# Antibody Fv variants against a Streptosporangiales helix-hairpin-helix protein

The target was the helix-hairpin-helix DNA-binding motif class 1 domain-containing protein from Streptosporangiales.

Target sequence: MTIHITGKVRDPGVLALPIGSRVVDAITAAGGIKKGADPGPLNLARRLVDGEQIIVGLPPPPGSHPITAPATTNILSLNSATPDQLEQLPGVGEVLAQRIIEYRDTHGGFQSVEQLREVSGIGERKYAEIKDKVSP

Starting Fv, with VH and VL each numbered sequentially: VH: EVQLVQSGAEVKKPGSSVKVSCKASGYTFTDYAMSWVRQAPGQGLEWMGEITIISGITYYAQKFQGRVTITADESTSTAYMELSSLRSEDTAVYYCARVDVLIPVIDYWGQGTLVTVSS VL: NFMLTQPHSVSESPGKTVTISCTRSSGSIEKYGVQWYQQRPGSAPTTVIYRDIFRHSGVPDRFSGSIDSSSNSASLTISGLKTEDEADYYCQSGLPQPTEYVFGGGTKLTVL

Folding the sequences together gives this model.
Amino acid sequence: MTIHITGKVRDPGVLALPIGSRVVDAITAAGGIKKGADPGPLNLARRLVDGEQIIVGLPPPPGSHPITAPATTNILSLNSATPDQLEQLPGVGEVLAQRIIEYRDTHGGFQSVEQLREVSGIGERKYAEIKDKVSP
Amino acid sequence: EVQLVQSGAEVKKPGSSVKVSCKASGYTFTDYAMSWVRQAPGQGLEWMGEITIISGITYYAQKFQGRVTITADESTSTAYMELSSLRSEDTAVYYCARVDVLIPVIDYWGQGTLVTVSS
Amino acid sequence: NFMLTQPHSVSESPGKTVTISCTRSSGSIEKYGVQWYQQRPGSAPTTVIYRDIFRHSGVPDRFSGSIDSSSNSASLTISGLKTEDEADYYCQSGLPQPTEYVFGGGTKLTVL
């Protein structure tokens, strides 16, 4: 069977899995969830359906979650982002997300996006990948 | 406390089979996977295969494909590894090891079971 | 497939620092990650480091892990060496699809 897995997993993509596989098997085959992430409301025991998409770490259903307006999708606030939200950035894992938070806490917040270059582990290539996806 | 308690040592003849048990306690058995790893005398660790308990899906190292069968019994919280067509090279300590399926990492190991294959 | 290469042995004096290397022959070690296990003589392995740098529960902070992407290698560093650290150390990496675990050949640490 074939499914698409995305969200807070190490290796998102299209997976070929044995018939009878469950959601947890898809997560395992995607290299697991990102460190410190929450798989969200997914039922890990649920059997997979051929051709479905699994999104790991979806927010809770509307009405039980702080409403995030989709009008500014793809722009993440560096000063209010959670570790899980920072890990959504390209090339940002648990370690780098922690360093961004540590920089934020030590410097009283980010005053500009360019300050990402001062975070250990963010070089010019990685900065170029994320600068347009974030704001202070 | 997480505990993985394995069955006792066994002496087997070439060509026979062995089935090692691993009884789990101190956690929800179906939330995890169980891997099997062996270690020949004086040698390193060698992965054999794994079962995801809730789904029953198994994965086997290619070297053991066709000779190893990994199963689990949810009602007794026990995983099993059966290795058939035993050879003297299969003399080893066999470990069960719990896997956190969300980050696929071994976090706890059984005490090991010595299987000796001699003619 | 791939191999993980470790030195056969390392030794160092109590109180000093030792580093054990683990080199992956193919595929990015940074992408697939590394675990480290300690095995004292006559005992089962125990998990020390998972996902490159994170210490397993109860592991002293003098144990640390790191990745060097340019050499496609991982390192286990043990500072403030104690005689109780004398053990075999295995690195492990793998593939998620299909699930496969590969261990390094192991490194015997002697504390002199």

All structures and outcomes here were computed predictions, and none was measured in an experiment.

## 1. VL Tyr101Met

Think of VL Tyr101Met as a neutral mutation for predicted binding. Neither tyrosine nor methionine kept a consistent contact with the target from this CDR-L3 position, which probably explains the tolerance. The starting design remained the reference.

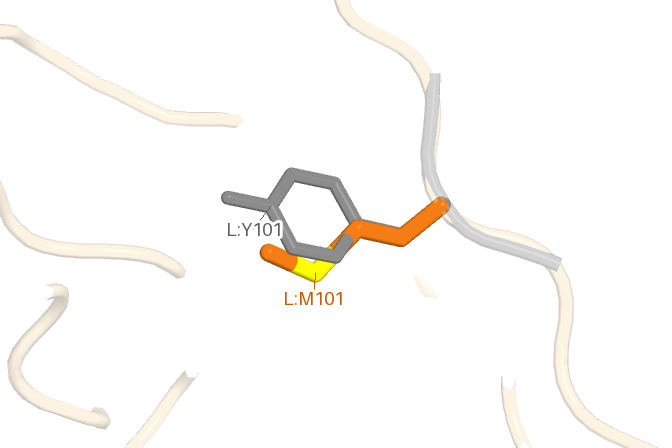
VL Tyr101Met, with the old side chain in gray and the new in orange; target residues, blue in close-ups, were too distant to draw. These views use one predicted model apiece and draw its polar contacts as dashes; the text counts only contacts that most of the models share.

## 2. VH Ile54Tyr

Basically, VH Ile54Tyr pushed predicted binding sharply downward. In CDR-H2, the isoleucine had rested against target Arg22 and made a backbone hydrogen bond to it. The tyrosine candidate could not be placed reliably on the target, so a poor fit for the larger ring was only an inference.

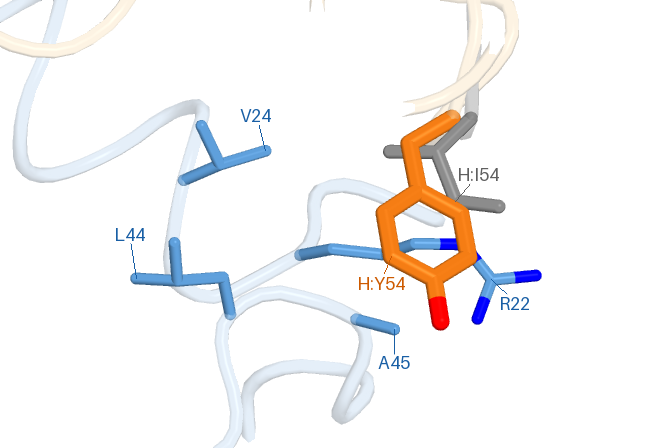
VH Ile54Tyr laid onto the reference pose, with target Arg22, Val24, Leu44 and Ala45.

## 3. VH Ile103Pro

With VH Ile103Pro, predicted affinity fell steeply. This CDR-H3 isoleucine had only grazed target Gly32 and Ile33, but its neighbor VH Leu102 shared a main-chain hydrogen bond with that Ile33. Proline restricts the backbone and may have distorted the pairing, although no dependable complex emerged to show it.

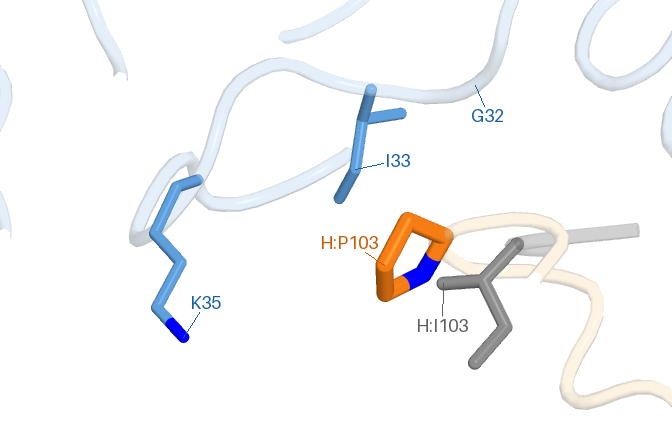
VH Ile103Pro beside target Gly32, Ile33 and Lys35.

## 4. VH Thr52Asn

Think of VH Thr52Asn as a downgrade to predicted binding. The CDR-H2 threonine had lightly brushed target Val24 and Asp25, and with asparagine the binding mode became uncertain. Threonine's compact shape and methyl group may have suited the nearby valine better than a polar amide did.

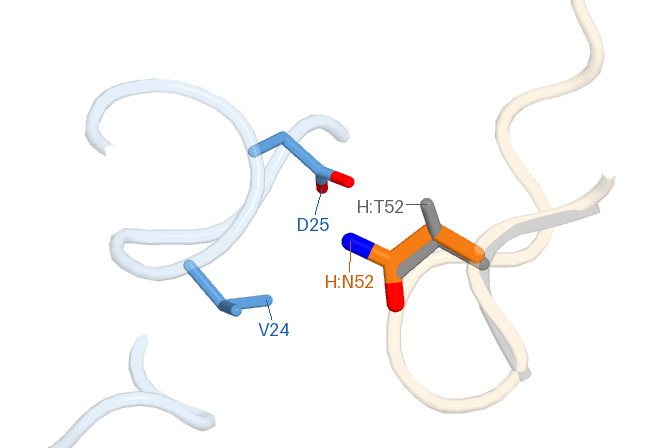
VH Thr52Asn laid onto the reference pose, near target Val24 and Asp25.

## 5. VH Val101Asn

Basically, VH Val101Asn drove modelled binding far downward. In CDR-H3, the valine had leaned on target Val24 and made a backbone hydrogen bond to target Thr28, both helical residues. The candidate had no convincing placement, plausibly because a polar amide is costly to bury against a hydrophobic side chain.

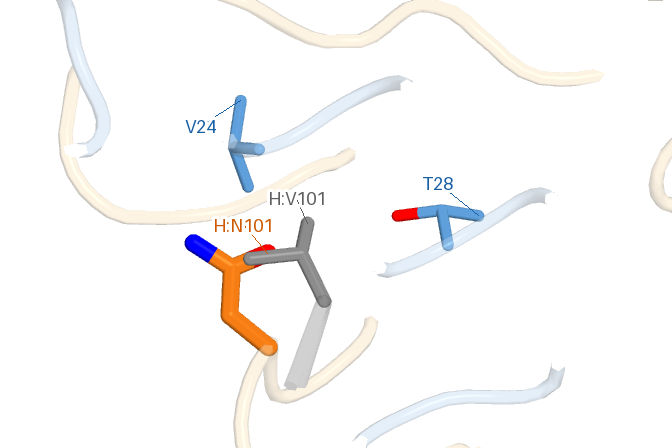
VH Val101Asn laid onto the reference pose, with target Val24 and Thr28.

## 6. VH Val101His

With VH Val101His, predicted affinity fell, though less than with asparagine. Its contacts could not be assigned with confidence. Both replacements were more polar than valine, suggesting that target Val24 preferred an aliphatic partner, but the contacts did not explain why histidine cost less.

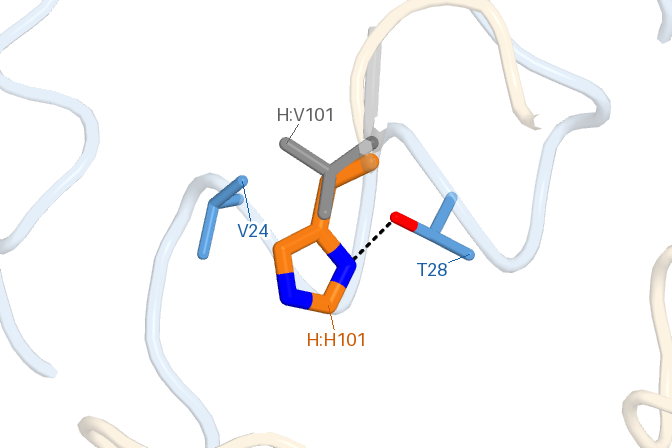
VH Val101His beside target Val24 and Thr28.

## 7. VH Leu102Val

VH Leu102Val amounted to a downgrade in predicted binding. From CDR-H3, leucine had reached a hydrophobic patch of target Ile27, Ile33 and Leu44 while pairing its backbone with that of Ile33. The valine candidate's orientation was unresolved. Valine is also hydrophobic, so its shorter reach or its branching next to the backbone was the likelier problem.

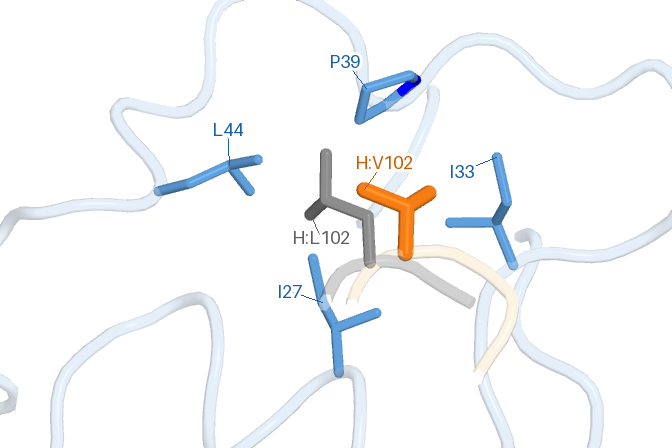
VH Leu102Val with target Ile27, Ile33, Pro39 and Leu44.

## 8. VH Ser55Lys

Basically, VH Ser55Lys sent predicted binding a long way down. The small CDR-H2 serine had nestled against target Arg22 and hydrogen-bonded to target Asp25. Lysine could in principle pair with that aspartate, yet no trustworthy arrangement appeared. Its length, and its positive charge beside the arginine, may have outweighed any attraction.

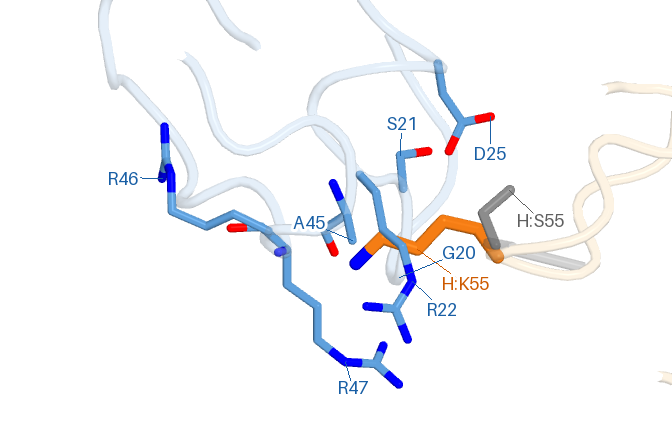
VH Ser55Lys laid onto the reference pose, among target residues including Arg22, Asp25, Arg46 and Arg47.

## 9. VH Ile103Leu

With VH Ile103Leu, predicted affinity stayed about where it was. In place of isoleucine's glancing contacts with target Gly32 and Ile33, leucine made a backbone hydrogen bond to target Arg10, and VL Tyr32 gained one too. Meanwhile, VH Pro104 lost its packing against target Thr28, Gly31 and Gly32. The gains and losses may have cancelled, and the starting design remained the reference.

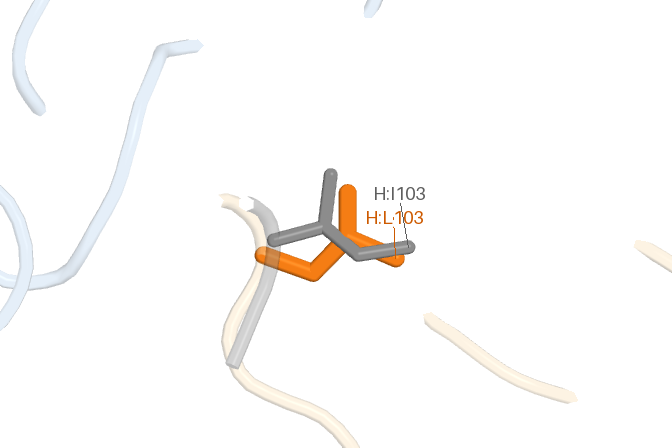
VH Ile103Leu, with the old binder laid onto the new pose and no target residue near enough to draw.

## 10. VH Ile54Trp

Think of VH Ile54Trp as a major downgrade to predicted binding. Where isoleucine had sat against target Arg22, tryptophan gave no credible bound geometry. Together with the tyrosine result, this suggested that the site lacked room for a large aromatic ring, even though such rings often stack well on arginine.

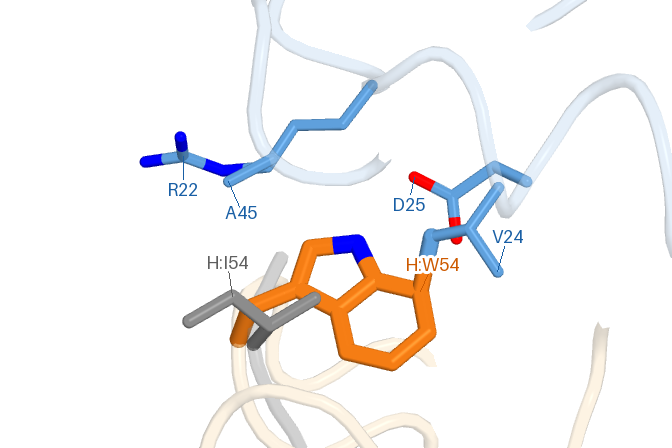
VH Ile54Trp with target Arg22, Val24, Asp25 and Ala45.

## 11. VH Thr52Glu

Basically, VH Thr52Glu pushed computed binding steeply downward. Threonine had just reached target Val24 and Asp25, whereas the glutamate candidate could not be positioned with any certainty. Repulsion from the aspartate may have contributed, but neutral asparagine had also hurt, so size or shape probably mattered too.

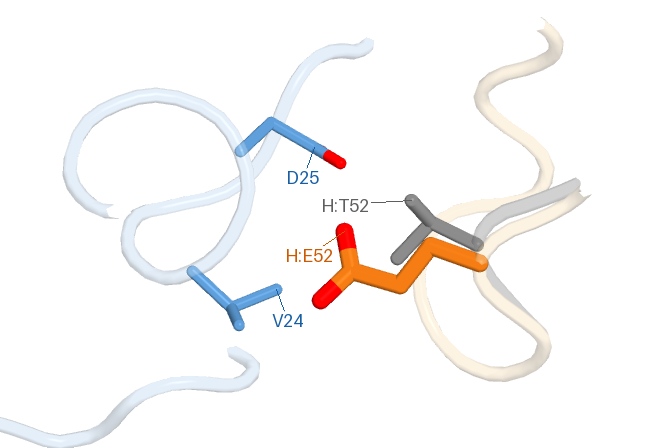
VH Thr52Glu laid onto the reference pose, near target Val24 and Asp25.

## 12. VH Pro104Arg

With VH Pro104Arg, predicted affinity rose greatly. The CDR-H3 proline had lain against target Thr28, Gly31 and Gly32. Arginine kept only the Thr28 contact, and the binder shifted on the target.

New packing joined VH Thr52 to target Val24, VH Tyr59 to target Thr28, and VH Ile103 to target Ile33. In exchange, VH Ile54 and VH Val101 lost their backbone hydrogen bonds to target Arg22 and Thr28, respectively, and VH Leu102 left target Ile27. Since arginine formed no salt bridge with the target, the benefit may have come from this reseating. The candidate became the reference.

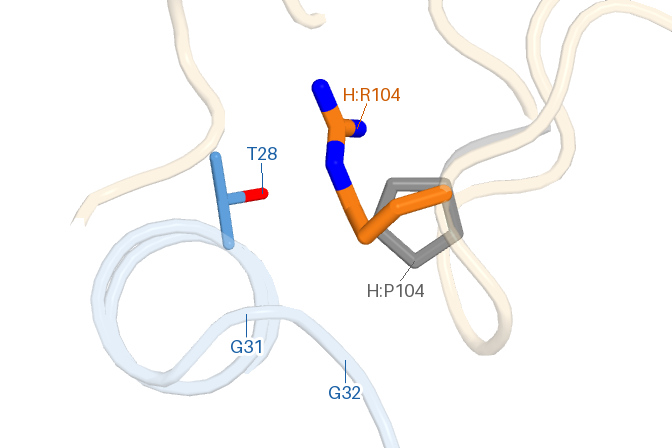
VH Pro104Arg, with the old binder laid onto the new pose, beside target Thr28, Gly31 and Gly32.

## 13. VL Leu95Gly

Think of VL Leu95Gly as an upgrade to predicted binding. The CDR-L3 leucine had made no lasting target contact, whereas glycine formed a backbone hydrogen bond to target Arg10. Around that arginine, VL Lys31 gained packing, VL Tyr32 lost a backbone hydrogen bond, and the like charge of VL Arg51 was no longer close. VH Leu102 and VH Arg104 also gained packing against target Ile33 and Gly32, respectively.

Glycine's small size and flexibility may have let the VL loops accommodate target Arg10 with less repulsion. The mutation joined VH Pro104Arg in the reference.

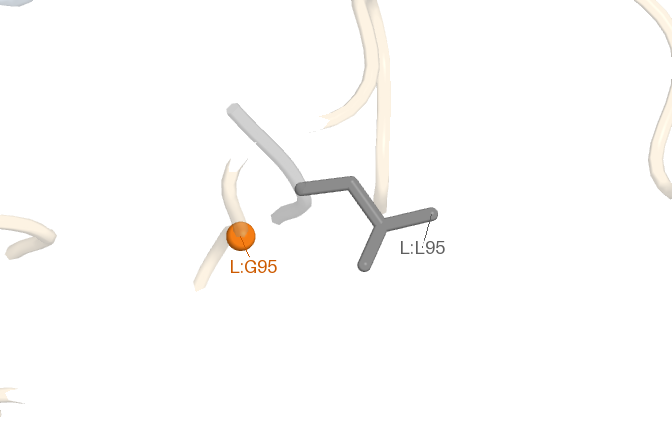
VL Leu95Gly, with no target residue close enough to draw.

## 14. VH Arg104Gln

Basically, VH Arg104Gln pushed predicted binding far below the reference. Arginine had contacted target Thr28 and Gly32, while glutamine kept only Thr28 and added a hydrogen bond to it. VH Leu102 lost its packing with target Ile33, and VL Gly95 lost its bond to target Arg10. VL Arg51 gained contact with target Lys35 but again lay near the positive target Arg10.

The new hydrogen bond apparently could not repay these wider losses. Simply being rid of proline seemed insufficient, and arginine was retained.

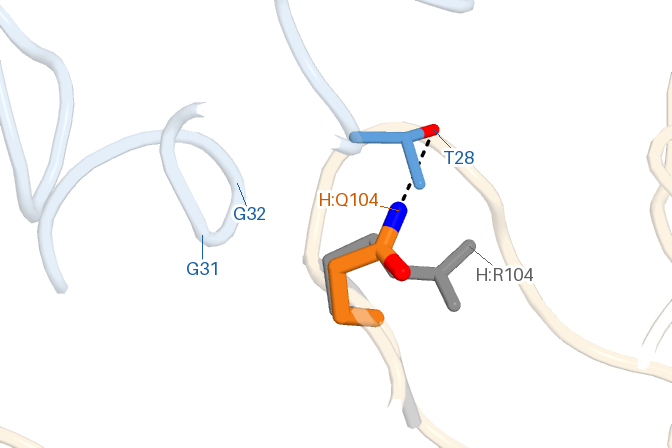
VH Arg104Gln beside target Thr28, Gly31 and Gly32.

## 15. VL Ile53Leu

With VL Ile53Leu, modelled affinity stayed roughly level. The CDR-L2 isoleucine had no persistent target contact. Leucine just skimmed target Lys35, and VL Arg51 gained packing against the same lysine. Exchanging one hydrocarbon for another presumably offered little to a charged neighbor, and the reference was unchanged.

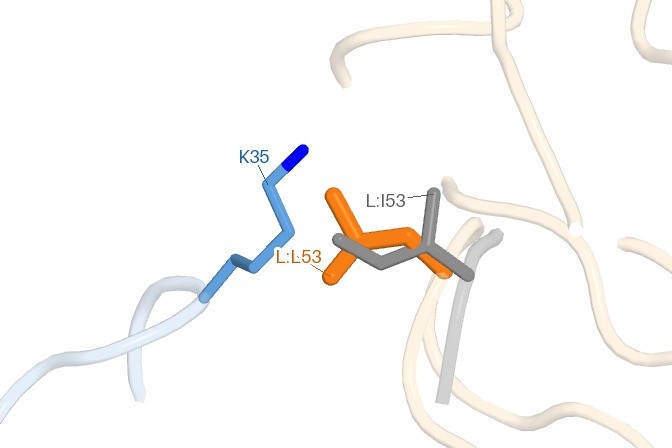
VL Ile53Leu near target Lys35.

## 16. VL Ile53Asp

VL Ile53Asp amounted to an upgrade in predicted binding. Where isoleucine had lacked a regular partner, aspartate formed a salt bridge with target Lys35. Given leucine's neutral result, the complementary charge was the likely source of the gain. The mutation was carried into the reference.

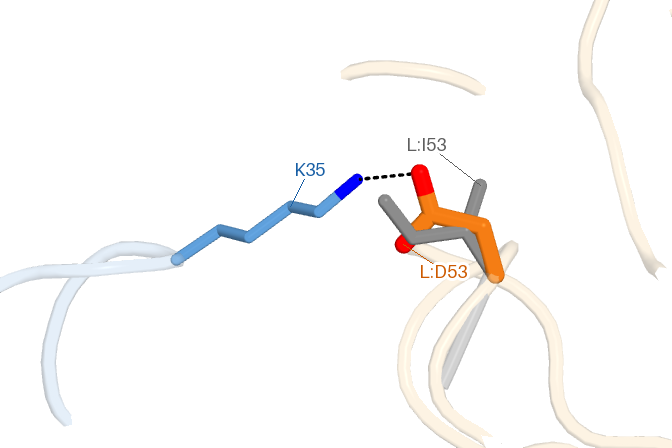
VL Ile53Asp near target Lys35.

## 17. VH Thr52Arg

Basically, VH Thr52Arg drove predicted binding sharply downward. In the reference, threonine sat against target Val24, while the arginine candidate yielded no reliable complex and was not kept. Neutral, negative and positive replacements had all lost ground here, pointing to limited space or a need for threonine's shape more than to a charge preference.

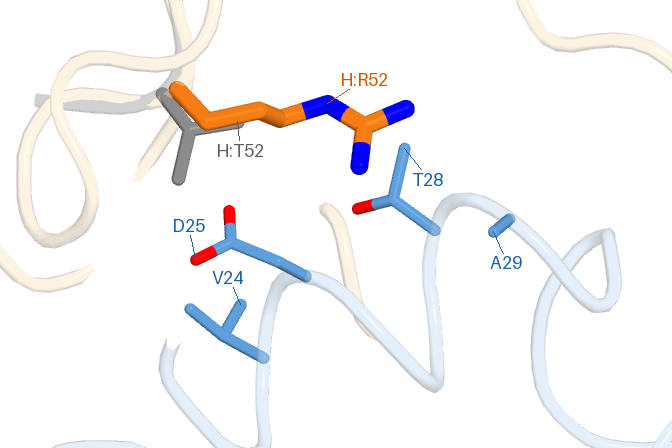
VH Thr52Arg laid onto the reference pose, with target Val24, Asp25, Thr28 and Ala29.

## The final design and what the predictions favored

Candidate 16 was the best overall. It carried VH Pro104Arg/VL Leu95Gly/VL Ile53Asp, had a confidently modelled interface, and ranked far above the start in predicted binding.

Final Fv: VH: EVQLVQSGAEVKKPGSSVKVSCKASGYTFTDYAMSWVRQAPGQGLEWMGEITIISGITYYAQKFQGRVTITADESTSTAYMELSSLRSEDTAVYYCARVDVLIRVIDYWGQGTLVTVSS VL: NFMLTQPHSVSESPGKTVTISCTRSSGSIEKYGVQWYQQRPGSAPTTVIYRDDFRHSGVPDRFSGSIDSSSNSASLTISGLKTEDEADYYCQSGGPQPTEYVFGGGTKLTVL

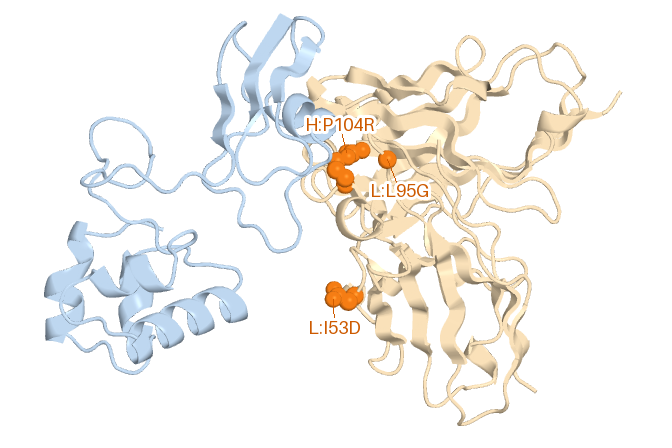
The final complex, with the target pale blue, the binder pale orange, and the side chains that differ from the start as orange spheres.

In CDR-H2, the predictions favored small or aliphatic side chains: VH Thr52 against target Val24, VH Ile54 against target Arg22 and Ala45, and VH Ser55 hydrogen-bonded to target Asp25. VH Ile57 and VH Tyr59 extended this surface but were never varied.

In CDR-H3, they favored a hydrophobic run followed by arginine. VH Val101 met target Val24, and VH Leu102 reached target Ile33, Pro39 and Leu44 while pairing with the Ile33 backbone. VH position 103 accepted isoleucine or leucine in the starting design. VH Arg104, against target Thr28 and Gly32, far outperformed proline and glutamine, apparently through its effect on the wider interface.

On the VL side, the predictions favored accommodating the target's positive loop residues. VL Gly95 offered a backbone hydrogen bond to target Arg10, and VL Asp53 joined VL Asp52 in salt bridges to target Lys35. Among the unvaried contacts, VL Lys31 paired with target Asp11, and VL Arg51 hydrogen-bonded to the backbone of target Ile33 and Lys34.

The predictions argued against larger polar or charged residues at VH 52, big aromatics at VH 54, lysine at VH 55, polar residues at VH 101, shortening VH Leu102 to valine, and proline at VH 103.